# Fitting a nanobody to a DUF4286 protein

The surface this nanobody covers combines helices, strands and a proline-rich loop, with charged side chains bordering a hydrophobic patch. It belongs to a DUF4286 domain-containing protein from Mycobacteriaceae.

Target: MARGIIYLETRPVSPDRVDEYHKWYNDIHLAEICSVDGIVSARRFAPTDGEGPFIAIYELECDDLDAVVDRLGELGRSGKMSSLELLDMQTPPIPKVYREIGSYQK

Starting nanobody: EVQLVESGGGVVQPGGSLRLSCAASGFSLGGTAMYWYRQAAGIERELIASIILDWIIAYVDSVKGRFTISRDNSENTMYLQMNSLRAEDTGLYYCAALRQRNDNLDEYWGQGTLVTVSS

Modelled complex:
């Protein structure tokens, strides 16, 4: 069992749609991504100073992290994902995958 | 052993069309991020189109509506359909892929294919 994350930076499509973007992301998009086997949870982060981008971190637990990425691609091809119209695609999101290499728990 | 090979470049008149191909070997395209870049003489290489997870597709404004990125996972090949070509589209076109391997994000590039738009 390997643990890891998908790290993703996104921005709203325009300043006047920021509230729409967060609502769609939180209420719809996170659940769609987490429907993929091996993606166990998601959290989103805003910078403390209020200037983007916004970060999504998806927690992965799977024997093969590459398989999770492949399944996410299959979900994308399925046509079942909600529209990405609220994302700024002039700076396209680029997912990065990291494997856990250490941990500490109080 | 990862290779990206572009093809389909050539000389075309303004208003014409070309279809570029980027054939991948040594990895599967499914679930990767792939890109087309172009470089005109004396200018920095410019990202013009991206396709990530088969549905995250983006274009720079100057090509939007004229260029279409796609890929065929059964042929392990990415395409760029270029319509309504203009003189300013002349340049060397590269495909690139980002692939996660061994905790690293590996970046792979093709050799480039030349597109010349001239009357």
């Amino acid at each position: 069992m390997a643990r890891g994350i998908i790290y993703l930076e996104t921005r709203p499509v325009s300043p006047d749609r920021v509230d729409e973007y967060h609502k769609w992301y939180n209420d719809i998009h996170l659940a769609e991504i987490c429907s993929v086997d091996g993606i166990v949870s998601a959290r989103r982060f805003a910078p403390t100073d209020g200037e983007g981008p916004f970060i999504a971190i998806y927690e992965l637990e799977c024997d093969d992290l590459d398989a999770v990425v492949d399944r996410l691609g299959e979900l994308g091809r399925s046509g079942k994902m909600s529209s990405l119209e609220l994302l700024d695609m002039q700076t396209p999101p680029i997912p990065k995958v990291y494997r856990e290499i250490g941990s500490y728990q109080k | 052993e990862v290779q990206l090979v572009e093809s389909g470049g050539g000389v075309v008149q303004p208003g014409g069309s070309l279809r570029l191909s980027c054939a991948a070997s040594g990895f599967s395209l499914g679930g990767t991020a792939m890109y087309w870049y172009r470089q005109a003489a004396g200018i920095e290489r410019e990202l013009i189109a991206s396709i990530i997870l088969d549905w995250i597709i983006a274009y720079v404004d100057s090509v939007k509506g004229r260029f279409t990125i796609s890929r065929d996972n059964s042929e392990n090949t990415m395409y760029l359909q270029m319509n309504s070509l203009r003189a300013e589209d002349t340049g060397l076109y590269y495909c690139a892929a980002l692939r996660q391997r061994n905790d690293n994000l590996d970046e792979y590039w093709g050799q480039g294919t030349l597109v010349t738009v001239s009357s």

Each verdict on binding is computed from a predicted structure; nothing is measured. Numbering runs sequentially along each chain, and residues belong to the binder unless marked as the target's. Each trial modifies the parent sequence, the best design so far. Initially, the binder's CDR2 loop supplies most of the interface, helped by CDR3.

Trial 1. Problem: What is the predicted effect of I57E+D103S on binding? Solution: Negative. I57 in CDR2 only grazes target M89, and D103 in CDR3 has no steady partner. The variant cannot be placed reliably, and these sparse contacts do not explain why.

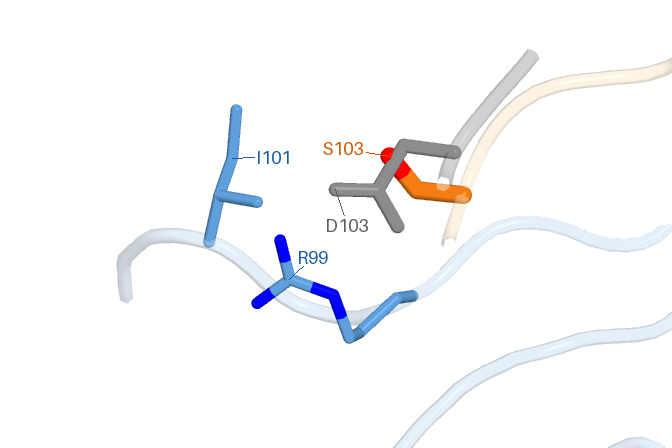
D103S overlaid on the parent's pose near target R99 and I101, with the old side chain gray, the new one orange and target residues blue. Throughout, dashed lines are the polar contacts of just the one model drawn; the text counts only contacts that most of the models share.

Trial 2. Problem: Briefly, what does S50N+L53I+L98I do to binding? Solution: No predicted effect, so the parent sequence stays. The isoleucines keep the leucines' contacts, 53 with target P95 and 98 with target I94, as suits similar hydrophobic side chains. Position 50 trades a glancing touch on target P92 for one on target M89.

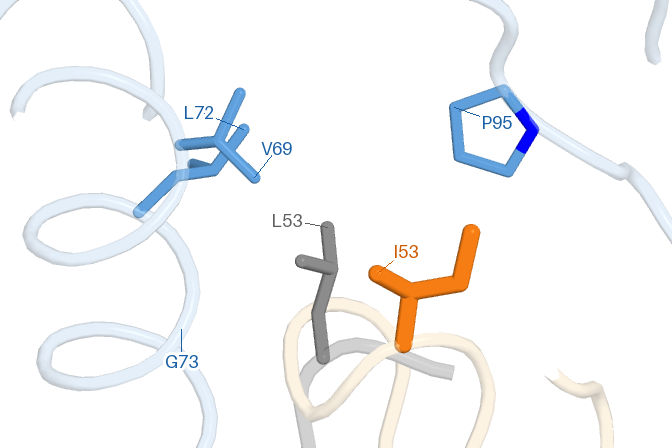
L53I beside target V69, L72, G73 and P95.

Trial 3. Problem: What would you expect from I52W+Q100M? Solution: Expect weaker binding. I52 rests on target P95, and Q100 hydrogen-bonds to the backbone of target V97; the variant has no dependable pose. Tryptophan may be too bulky, or methionine may forfeit the hydrogen bond.

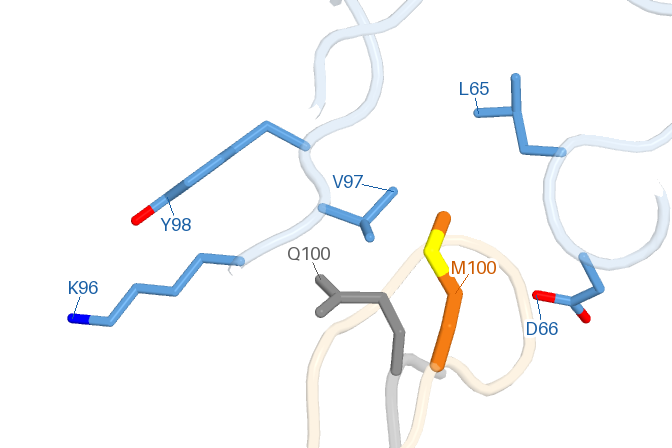
Q100M near target D66, K96 and V97.

Trial 4. Problem: Does G31N+I52P weaken binding? Solution: Yes, in the prediction. G31 in CDR1 just brushes target V69, while I52 lies against target P95. The new contacts are uncertain. Proline may distort CDR2, though either replacement could be responsible.

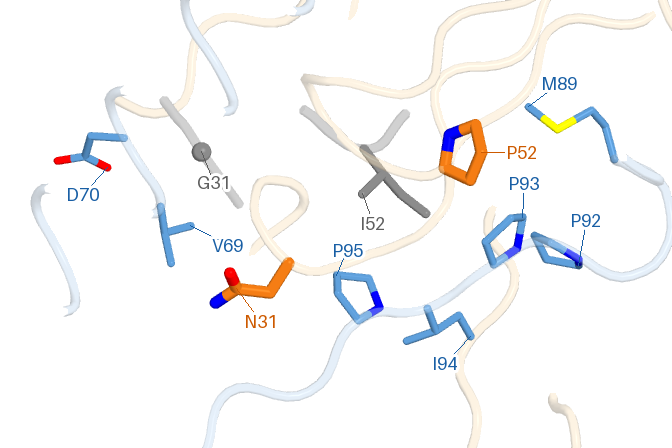
G31N and I52P with target V69, D70 and P92 through P95.

Trial 5. Problem: What is the modelled effect of I56Q? Solution: Negative. I56 in CDR2 nestles among target L84, M89 and P93, and with glutamine no convincing pose emerges. This nonpolar patch probably offers little to a polar amide.

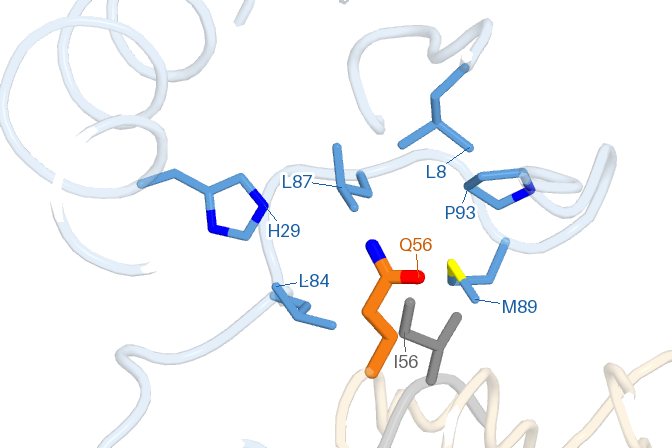
I56Q among target L84, L87, M89 and P93.

Trial 6. Problem: Briefly, W55G and binding? Solution: Predicted to impair it. W55 in CDR2 reaches target H29, I33, G76, M81 and L84. Glycine leaves the binder's placement unresolved, probably because it empties this pocket and loosens the loop.

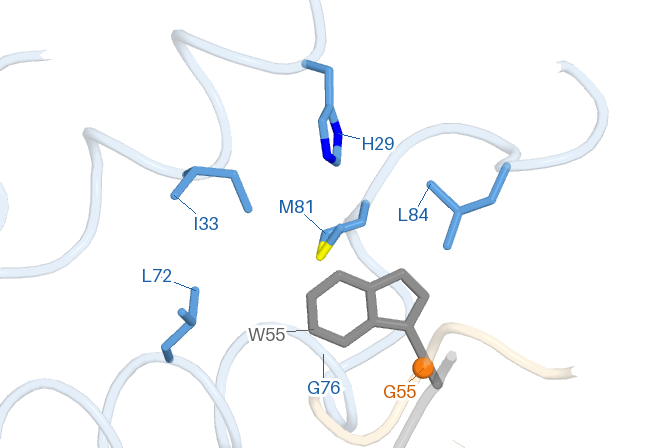
W55G with target H29, I33, M81 and L84.

Trial 7. Problem: What would you expect if G30K were applied? Solution: Expect stronger binding, probably; it enters the parent sequence. G30 in CDR1 has no steady contact, whereas lysine just reaches target D70, suggesting charge attraction. W55 also shifts, leaving target G76, M81 and L84 for target P95.

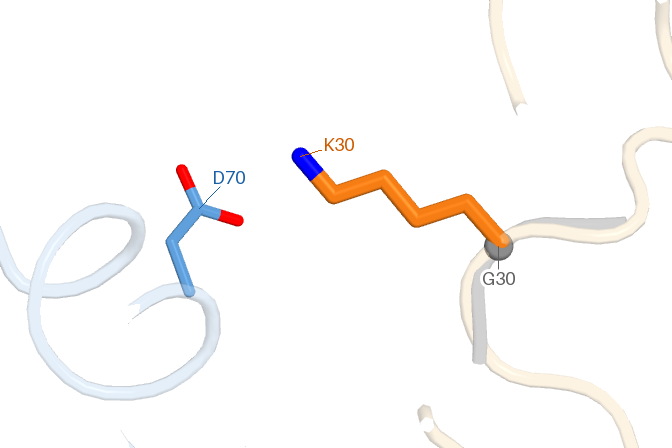
G30K near target D70, with the old binder overlaid on the new pose.

Trial 8. Problem: Does L53V+D54Y+I56V weaken binding? Solution: Yes, the predicted loss is large. L53 meets target P95, D54 forms a salt bridge with target R77, and I56 contacts target L8, L84, P93 and P95. The variant finds no reliable pose. Losing the charge and shortening both hydrophobic side chains could each contribute.

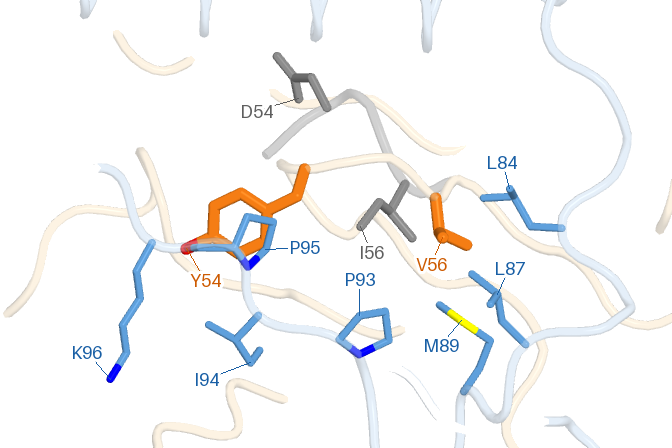
D54Y and I56V overlaid on the parent's pose, with target L84, M89, P93 and P95.

Trial 9. Problem: What is the computed effect of I52T+W55F? Solution: Negative. I52 sits on target P93 and P95, and W55 against target L8, I33, L72 and P95. The smaller replacements may fill these spaces less well, but their placement is too uncertain to tell.

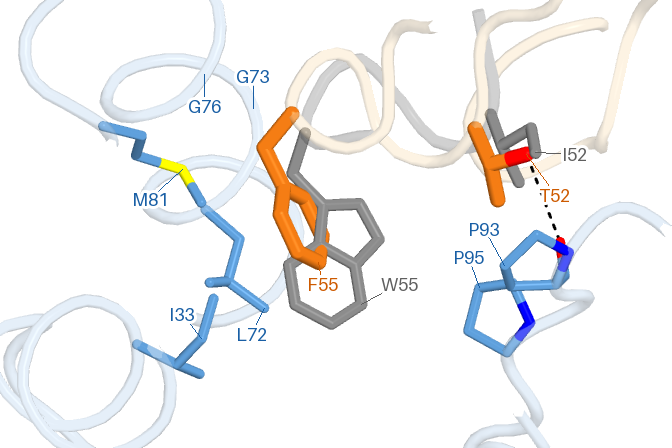
I52T and W55F with target I33, L72, P93 and P95.

Trial 10. Problem: Briefly, what does G31R+A33P+L105E do to binding? Solution: Predicted to improve it, and all three carry forward. None of these positions has a steady contact beforehand. Now R31 lies along target V69 and forms a salt bridge with target D66, P33 meets target I94, and E105 remains free. A positive CDR1 plausibly suits this acidic helix, though no replacement is isolated.

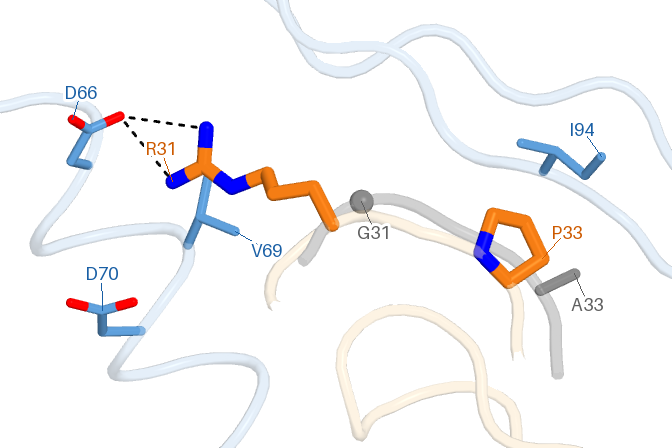
G31R and A33P with target D66, V69, D70 and I94.

Trial 11. Problem: What would you expect from P33A+N104R? Solution: Expect roughly unchanged binding; the parent sequence stays. Alanine gives up proline's contact with target I94, and position 104 has no steady partner either way. That proline contact therefore seems dispensable.

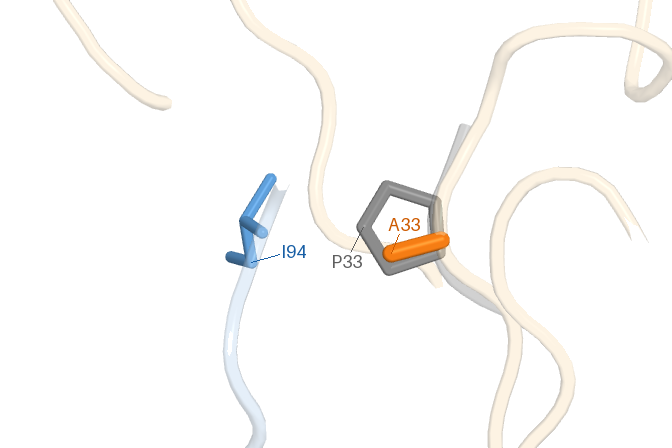
P33A beside target I94.

Trial 12. Problem: Does R101V weaken binding? Solution: No, modelled binding looks unaffected, and R101 is retained. Neither side chain at this CDR3 position steadily engages the target in this comparison, which fits the result.

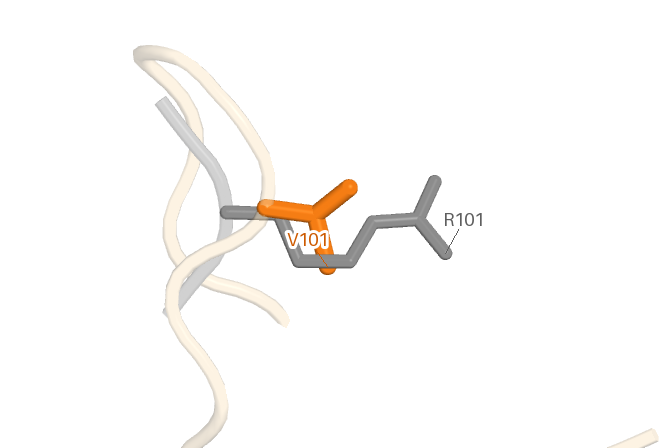
R101V, with no target residue close enough to draw.

Trial 13. Problem: What is the predicted effect of A58G+Q100D? Solution: Positive. Both join the parent sequence. Q100 only skims target K96, whereas aspartate forms a salt bridge with it. Glycine at 58 loosens the contact with target M89. The charge pair is the likelier benefit, but the replacements are not tried separately.

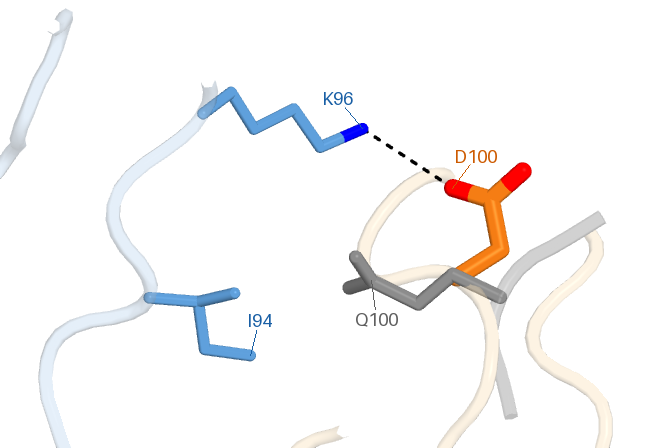
Q100D near target I94 and K96.

Trial 14. Problem: Briefly, I52P alone and binding? Solution: Predicted to impair it severely. Position 52 moves from target P95 to target P93, while L53 loses target V69 and W55 loses target M81. Proline's constrained backbone apparently disturbs its CDR2 neighbors.

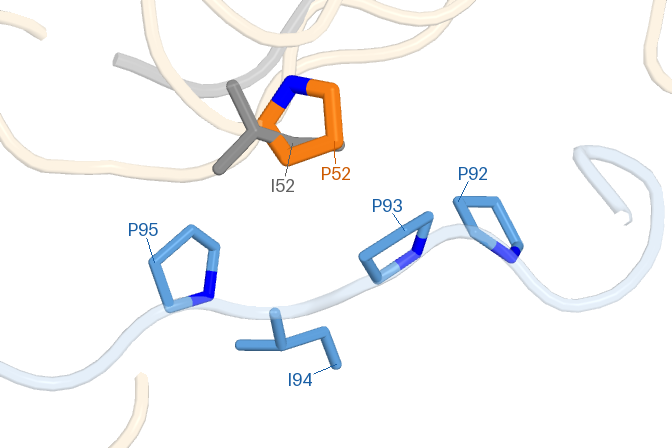
I52P beside target P92, P93, I94 and P95.

Trial 15. Problem: What would you expect if R31H+D54S were applied? Solution: Expect much weaker binding. Histidine keeps the contact with target V69 but replaces arginine's salt bridges to target D66 and D70 with a hydrogen bond to the former. Serine loses the salt bridge from D54 to target R77 and hardly reaches that helix. Lost charge pairing is the likely cost, in unknown shares.

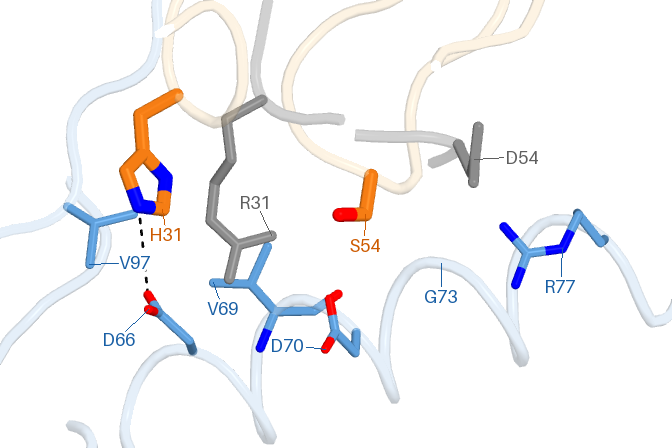
R31H and D54S with target D66, V69, D70 and R77.

Trial 16. Problem: Does I52P+D103G weaken binding? Solution: Yes, it is predicted to. Proline again trades target P95 for target P93, and both L53 and W55 shed contacts. Position 103 has no steady partner before or after, so it is unclear why the loss is milder than with I52P alone.

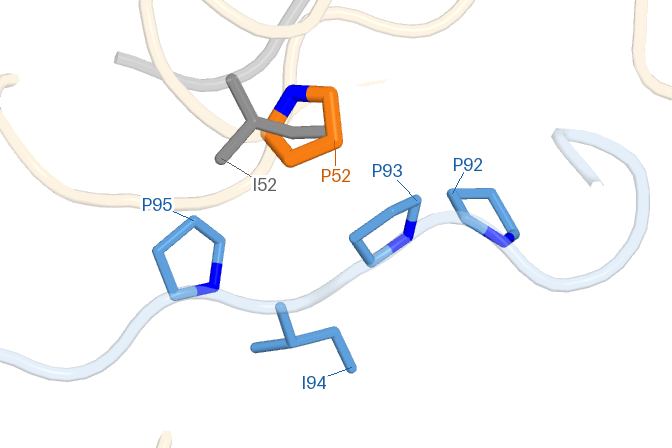
I52P against target P92 through P95.

Trial 17. Problem: What is the modelled effect of D54Q+R101S? Solution: Strongly negative. Glutamine hydrogen-bonds to target D70 instead of pairing with target R77. R101, which by now rests on target I94 and K96, becomes a serine with no steady contact. Both may matter, but every variant lacking D54 fares much worse, which points to its charge.

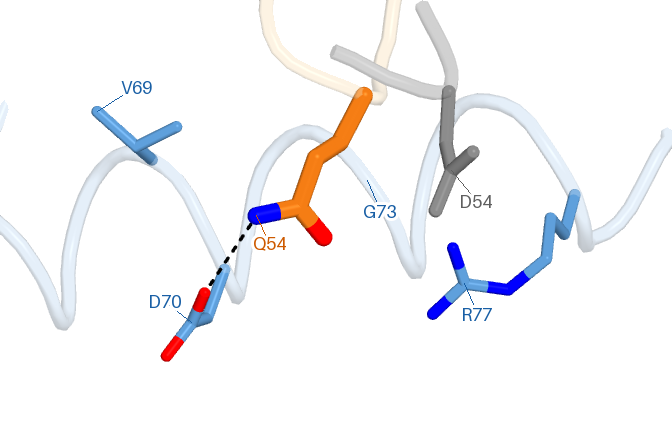
D54Q with target D70, G73 and R77.

Trial 18. Problem: Briefly, what does W55Y+D103G do to binding? Solution: Predicted to improve it greatly, and both are kept. Tyrosine gives up target L8 but retains tryptophan's contacts with target I33, Y58, L72, M81 and P95, adding hydrogen bonds to target H29 and Y58. K30 also gains a salt bridge with target D66. The hydroxyl plausibly satisfies polar groups in an otherwise hydrophobic pocket. Position 103 still lacks a steady contact, though glycine could help indirectly.

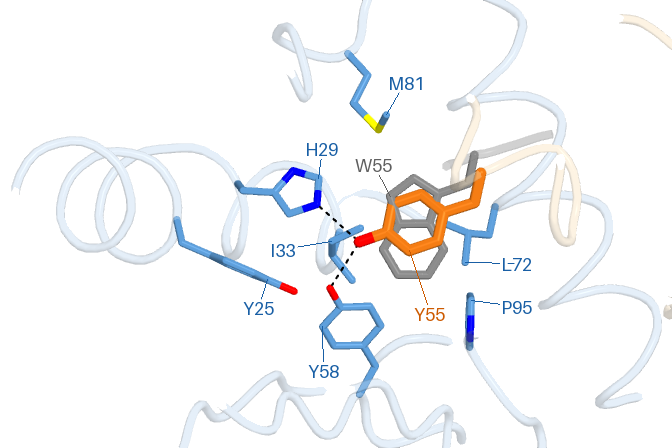
W55Y among target H29, I33, Y58, L72, M81 and P95.

The best design comes from trial 18 and carries G30K+G31R+A33P+W55Y+A58G+Q100D+D103G+L105E. Its interface is confidently modelled, and its predicted binding is far better than the start's.

Final nanobody: EVQLVESGGGVVQPGGSLRLSCAASGFSLKRTPMYWYRQAAGIERELIASIILDYIIGYVDSVKGRFTISRDNSENTMYLQMNSLRAEDTGLYYCAALRDRNGNEDEYWGQGTLVTVSS

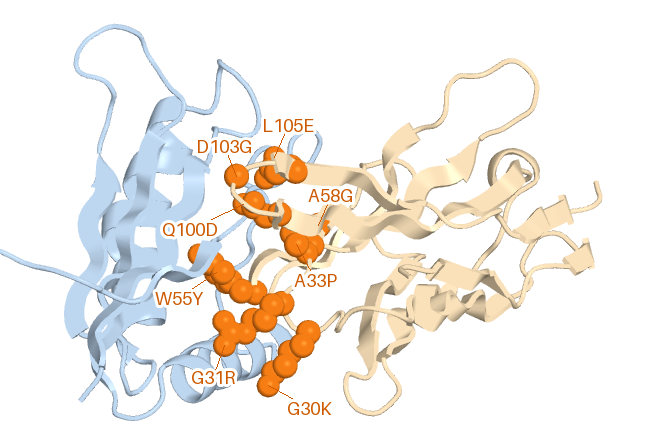
The final complex, with the target pale blue, the binder pale orange and side chains that differ from the start as orange spheres.

The predictions favor a hydrophobic CDR2 core, with I52, L53 and I56 gathered around target P95. Isoleucine also appears acceptable at 53. At 55 they favor an aromatic ring that can hydrogen-bond to target H29 and Y58, as tyrosine does, although its gain is seen only alongside D103G.

Around that core they favor complementary charges: basic side chains at 30 and 31 for target D66 and D70, aspartate at 54 for target R77, and an acid at 100 for target K96, which E105 also reaches in the final complex. They argue against proline at 52, glycine at 55 and glutamine at 56 and, on the evidence of combined replacements, against removing the negative charge at 54.